Designing a minibinder for an Azovibrio restrictus acyl-CoA thioesterase

The target, an acyl-CoA thioesterase from Azovibrio restrictus, has this sequence: MPKEENMFGDIFGGWVMAHVDLAGGVEAMRYSRGRVATVAVNAFQFHQPVSSGDVVSFYARVLSVGRTSMTIAVEVYAERHPQNPVTVKVTEATLTYVAMGPDGNKRDVPRENA

The starting design is a 74-residue minibinder: MPRDEGVLLAKPPDEEGNVSPDNPVAYYDEDLSDEELFEISLEISRELYPDLSEEEVEEMVREGFRRLRERGYR

The site combines a helical face of the target (W15, H19, L22, A23, V26, E27, R30), a strand running from V55 to R61, the strand residues E75, Y77 and E79, and loops carrying F12 and V50 to D54. The binder lays its first strand along the target's, with G6, L8 and A10 making backbone hydrogen bonds to target A60, F58 and V56, respectively.

All structures and binding effects described here come from computation, and none has been measured in a laboratory. Each step mutates the baseline, meaning the best design so far, and is compared with it.

1. K11R changes a binder loop residue that rests against target G53. Should I prioritize it when choosing which binders to make? No, deprioritize it; predicted binding falls. R11 still meets G53, and binder R71 gains a contact with target V55. The positive charge is kept, so the broader arginine tip may suit this loop less well, though the contacts show no clear cause.

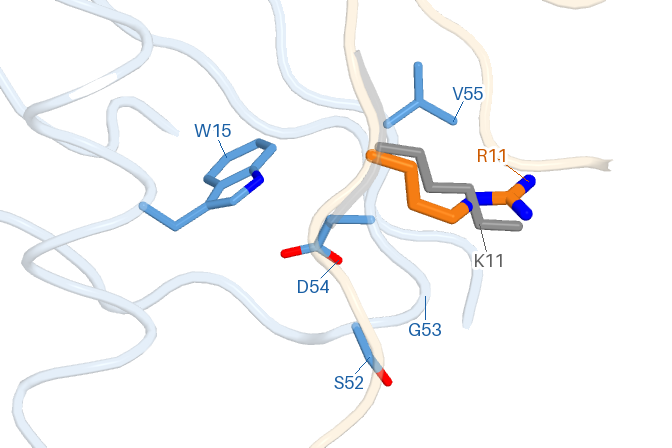
Binder mutation K11R near target W15 and S52 to V55, with the old side chain in gray, the new one in orange and target residues in blue. These views use one predicted model apiece and draw its polar contacts as dashes; only those that persist from model to model count as bonds in the text.

2. D14E lengthens an acidic binder loop residue that only grazes target S52. Is it deleterious to binding? Yes, it is predicted to be severely so, and the variant cannot be placed reliably on the target. Aspartate often steadies a turn by hydrogen bonding to nearby backbone, which glutamate might do less well. That is conjecture, since so light a contact does not explain the loss.

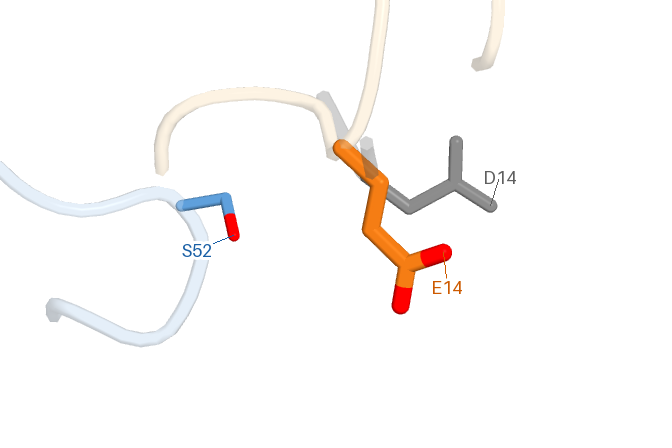
Binder mutation D14E beside target S52.

3. G6W and L8R both alter the binder's first strand. G6 pairs with the backbone of target A60, while L8 pairs with F58 and nestles among target H19, L22, A23 and F58. Does this variant hold on to the target more tightly? Seemingly not; its predicted grip loosens drastically, and no dependable binding mode emerges. A bulky ring may crowd the strand pairing, and a charge probably fits poorly in a largely nonpolar pocket, but the two effects cannot be separated.

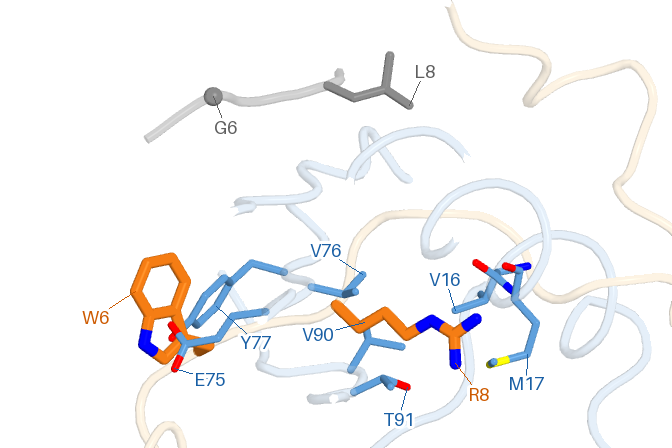
Binder mutations L8R and G6W, laid onto the baseline's pose, with target V16, M17, E75 to Y77, V90 and T91.

4. Y27Q replaces a tyrosine on the binder's second strand that leans on target V26 and hydrogen bonds to target E27. Does it sacrifice binding strength? Yes, a great deal of predicted strength is sacrificed, and the variant's position becomes uncertain. Glutamine may fit this spot poorly, but without a trustworthy structure we cannot conclude that the ring itself is required.

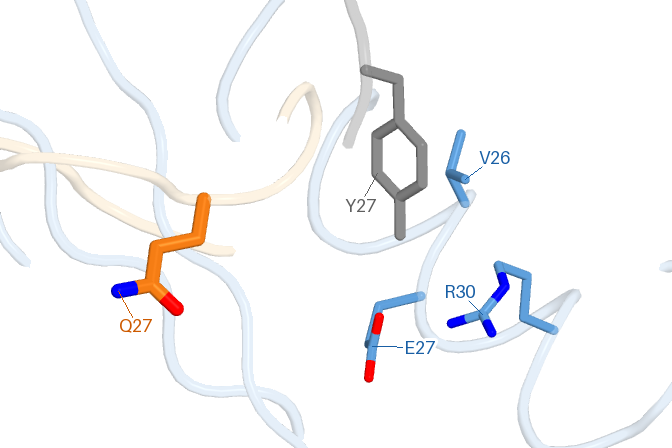
Binder mutation Y27Q, laid onto the baseline's pose, near target V26, E27 and R30.

5. L8I swaps the binder leucine lying among target H19, L22, A23 and F58 for its isomer. In the computational model, does it tighten or loosen the complex? It loosens the complex considerably. I8 keeps the backbone bond and still touches L22, A23 and F58, but no longer reaches H19. Isoleucine branches closer to the backbone, which suggests that this pocket selects for shape as well as hydrophobicity.

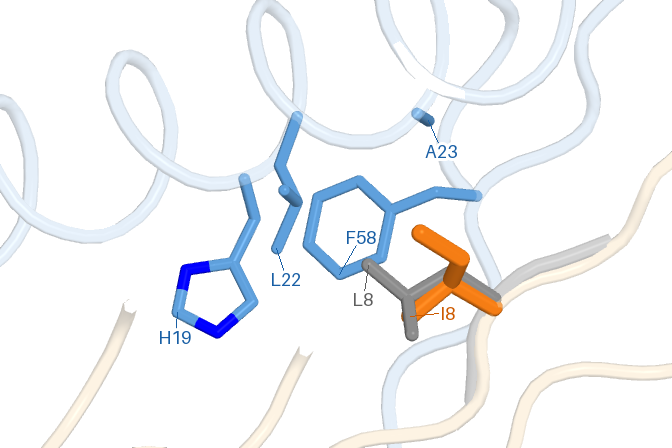
Binder mutation L8I among target H19, L22, A23 and F58.

6. L37N puts a polar side chain in the binder's first helix, where leucine makes no lasting contact with the target. Should I move it up my list of binders to make? Yes, prioritize it; predicted binding rises, and L37N joins the baseline. N37 also stays clear of the target, so the contacts do not explain the gain. An indirect effect on how the helix sits is possible.

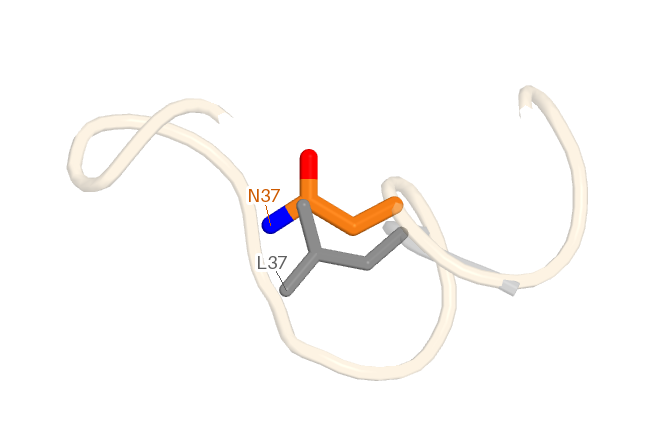
Binder mutation L37N, with no target residue close enough to be drawn.

7. E5V and Y73H change loop residues near opposite ends of the binder. In this baseline, E5 just brushes target E27, Y59 and A60, and Y73 skims target Y59. Is the pair deleterious to binding? Yes, strongly deleterious in the prediction. V5 settles against target A60 and R61, while H73 remains marginal to Y59. Removing an acid near R61 could be costly, but neither mutation can be blamed individually.

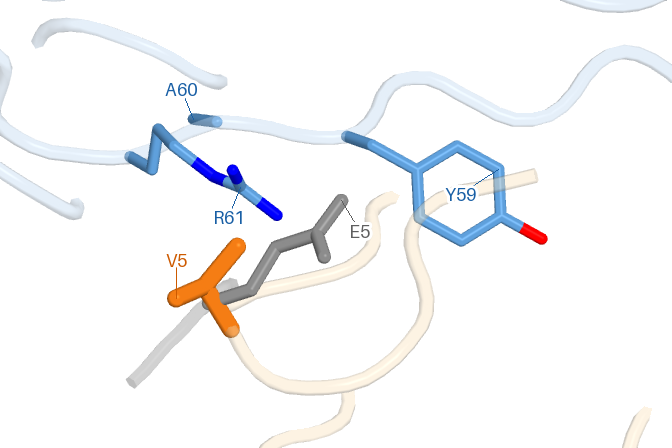
Binder mutation E5V beside target Y59, A60 and R61.

8. L8E puts an acid in place of the binder leucine, which in this baseline touches target H19, A23 and F58 and pairs with the F58 backbone. Does the variant hold the target more tightly? Seemingly not; its modelled grip is far weaker, with no convincing placement on the target. Burying a carboxylate costs favorable contact with water. Together with L8I and the variant containing L8R, this points to a pocket that prefers an uncharged side chain of leucine's shape.

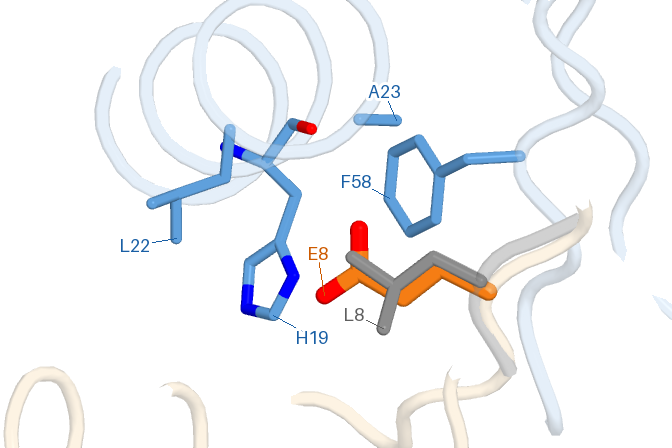
Binder mutation L8E with target H19, L22, A23 and F58.

9. E5K reverses the charge of the binder loop residue that lightly touches target E27, Y59 and A60. Does it sacrifice binding strength? Yes, computed strength drops sharply. K5 lies against target Y59, but that contact evidently does not compensate. With target R61 nearby, the likely reading is that this position prefers a negative charge, which also fits the variant containing E5V.

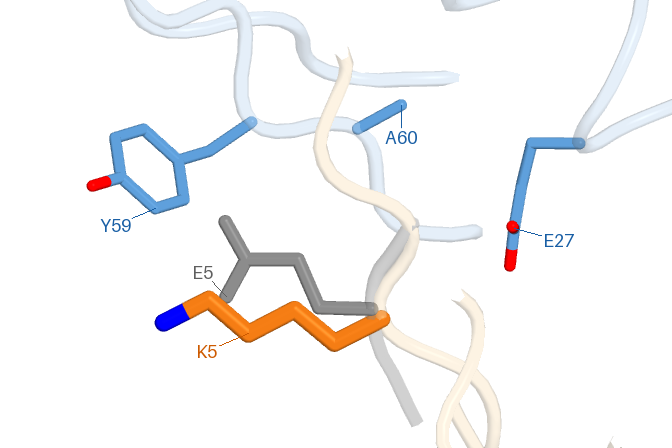
Binder mutation E5K near target E27, Y59 and A60.

10. D29N neutralizes a binder loop residue that rests on target R30 and forms a salt bridge with it, while sitting close to the like charge of target E27. In the model, does it tighten or loosen the complex? It tightens the complex, and D29N is carried forward alongside L37N. N29 gives up the salt bridge, stays against R30 and hydrogen bonds to E27. Turning repulsion into a hydrogen bond appears to be worth more than the lost charge pair.

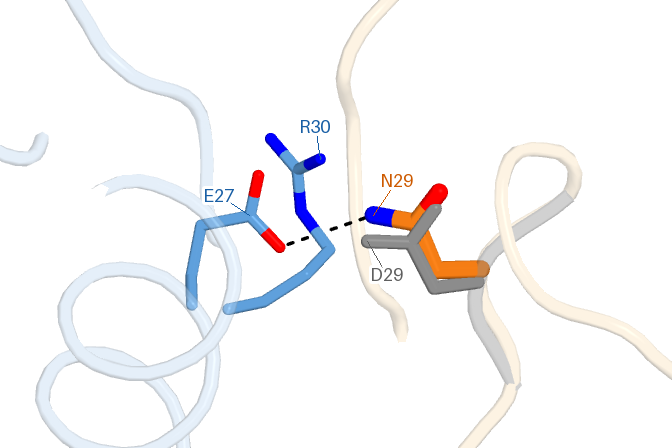
Binder mutation D29N beside target E27 and R30.

11. K11R now goes into the updated baseline, where the binder's lysine still lies against target G53. Does it deserve priority here? No, deprioritize it; expected binding falls. R11 touches both G53 and target D54, but forms no salt bridge with that acid. The added contact seems to offer too little to favor arginine.

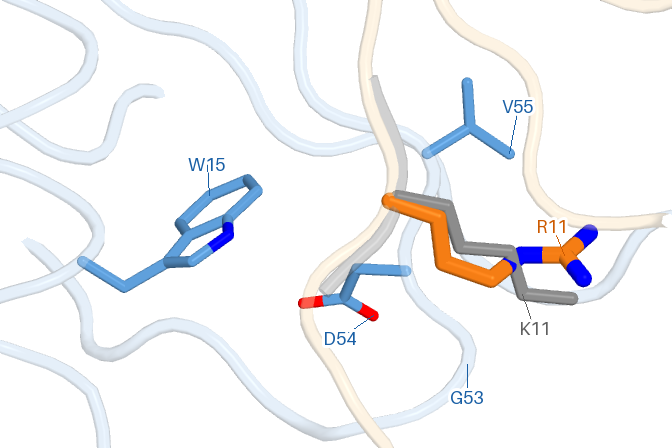
Binder mutation K11R with target W15, G53, D54 and V55.

12. P2R and Y27N arrive together. Binder P2, in the opening loop, has no persistent target contact, while binder Y27 leans on target V26 and hydrogen bonds to target E27. Is the pair deleterious to binding? No; it is predicted to be advantageous, and both mutations enter the baseline. R2 lies against target Y59 and forms a salt bridge with target E75, whereas N27 only grazes V26. Binder E5 leaves Y59 and gains a salt bridge with target R61. The new charge pairs plausibly outweigh the lost tyrosine contacts, though neither mutation is tested alone. The ring is evidently dispensable in this setting, despite the result for Y27Q.

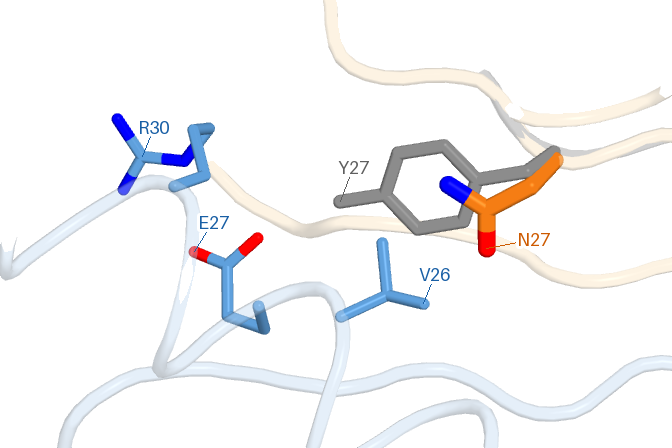
Binder mutation Y27N near target V26, E27 and R30.

13. K11R is paired with E47R. Binder K11 touches target G53, and E47, in the binder's first helix, has no regular target contact. Does this variant grip the target more tightly? Seemingly not; its predicted grip loosens greatly. R11 remains against G53 and R47 just reaches target L22, while binder R2 loses its hold on target Y59 and E75. That loss may contribute. K11R is unfavorable alone in earlier baselines, so the whole drop cannot be assigned to E47R.

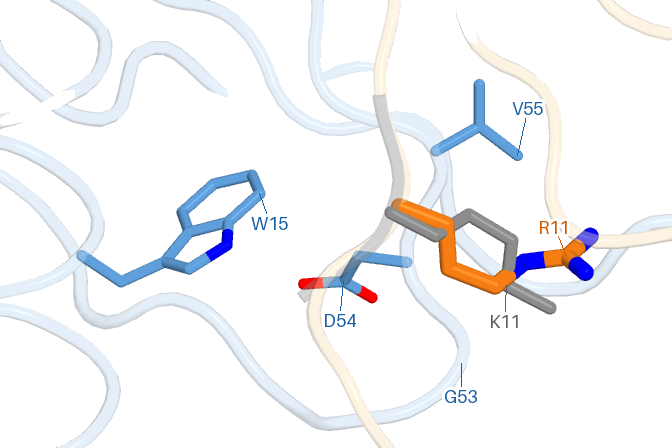
Binder mutation K11R beside target W15, G53, D54 and V55.

14. E5G and I40R change a loop and a helix of the binder. E5 now rests on target R61 and forms a salt bridge with it, while I40 makes glancing contact with target V26. Do they sacrifice binding strength? Yes, the predicted loss is large, and the model finds no credible arrangement for the complex. Glycine removes the acid and adds flexibility, while arginine brings charge toward a nonpolar patch. Either could be responsible.

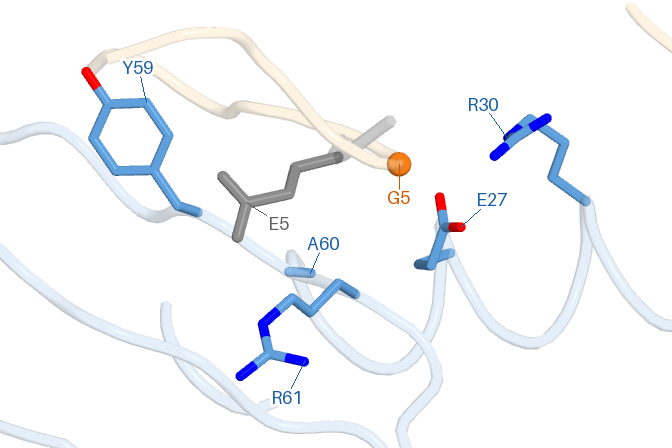
Binder mutation E5G with target E27, R30, Y59, A60 and R61.

15. K11R is made alone in the present baseline, again replacing the binder lysine that meets target G53. Does it tighten or loosen the modelled complex? It loosens the complex. R11 keeps the G53 contact, and binder D4 gains a salt bridge with target R30. However, binder R2 parts from target Y59 and E75, and binder E5 loses its salt bridge with target R61. The opening loop seems to shift, although that would not account for the earlier K11R results.

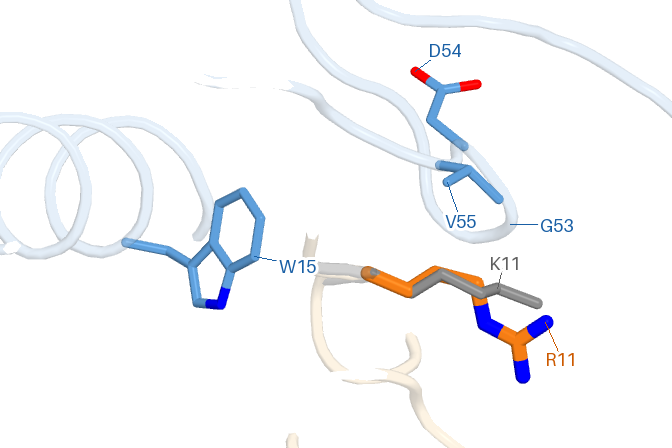
Binder mutation K11R near target W15, G53, D54 and V55.

16. E58R reverses a charge in the binder's second helix, at a position with no sustained target contact. Should I prioritize it? There is no particular reason to; predicted binding is about the same, and the baseline stays as it is. R58 also remains away from the target, which probably explains why either charge is tolerated.

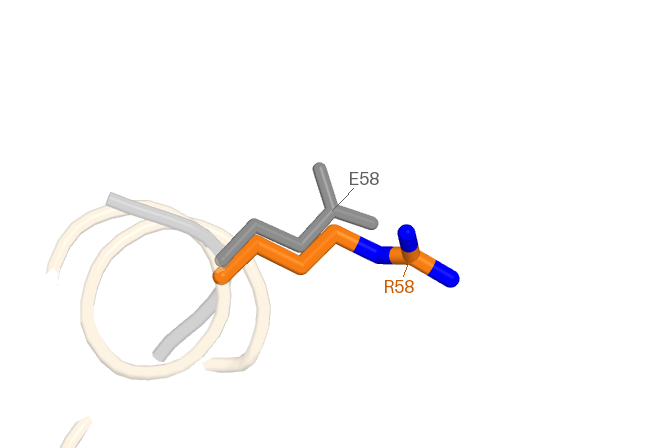
Binder mutation E58R, with no target residue near enough to be drawn.

The best design overall is the one from step 12, carrying P2R, Y27N, D29N and L37N. Its interface is modelled with confidence, and it is predicted to bind far better than the starting design.

Its sequence is: MRRDEGVLLAKPPDEEGNVSPDNPVANYNEDLSDEENFEISLEISRELYPDLSEEEVEEMVREGFRRLRERGYR

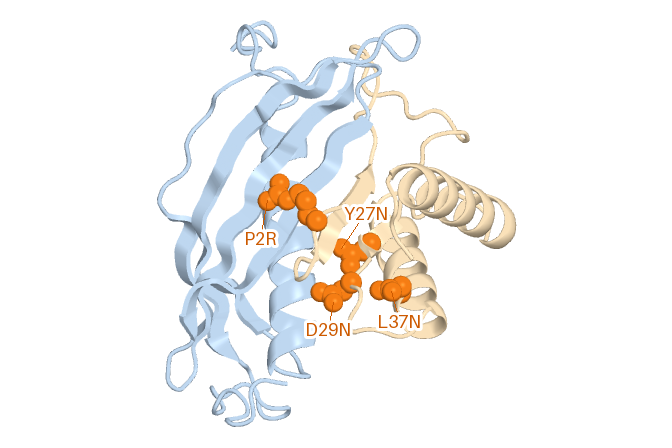
The whole final complex, with the target in pale blue, the binder in pale orange and the side chains that differ from the start as orange spheres.

What, then, does this target want from a binder? The predictions favor a strand paired through binder G6, L8 and A10 with target A60, F58 and V56, with leucine at position 8 filling the pocket of target H19, L22, A23 and F58. Nonpolar contacts surround this core: binder V7 meets target Y59, A10, P12 and P13 cover target W15, and I44 and L48 meet target L22 and H19. These supporting side chains are not tested by mutation.

At the edges, the predictions favor polar groups matched to their neighbors. Binder E5 pairs with target R61, and a neutral amide at position 29 suits the adjacent opposite charges of target E27 and R30. Binder R2 pairs with target E75, though its benefit is seen only together with N27. Binder D31 and R71 add salt bridges to target R30 and E79, and asparagine is preferred to leucine at binder position 37 for reasons the contacts leave open.

The models argue against charge or isoleucine at binder position 8, against losing the acid at 5, and against the seemingly conservative K11R, D14E and, on its own, the ring-removing Y27Q. They also disfavor placing an acid beside target E27 at binder position 29, even when it forms a salt bridge with target R30.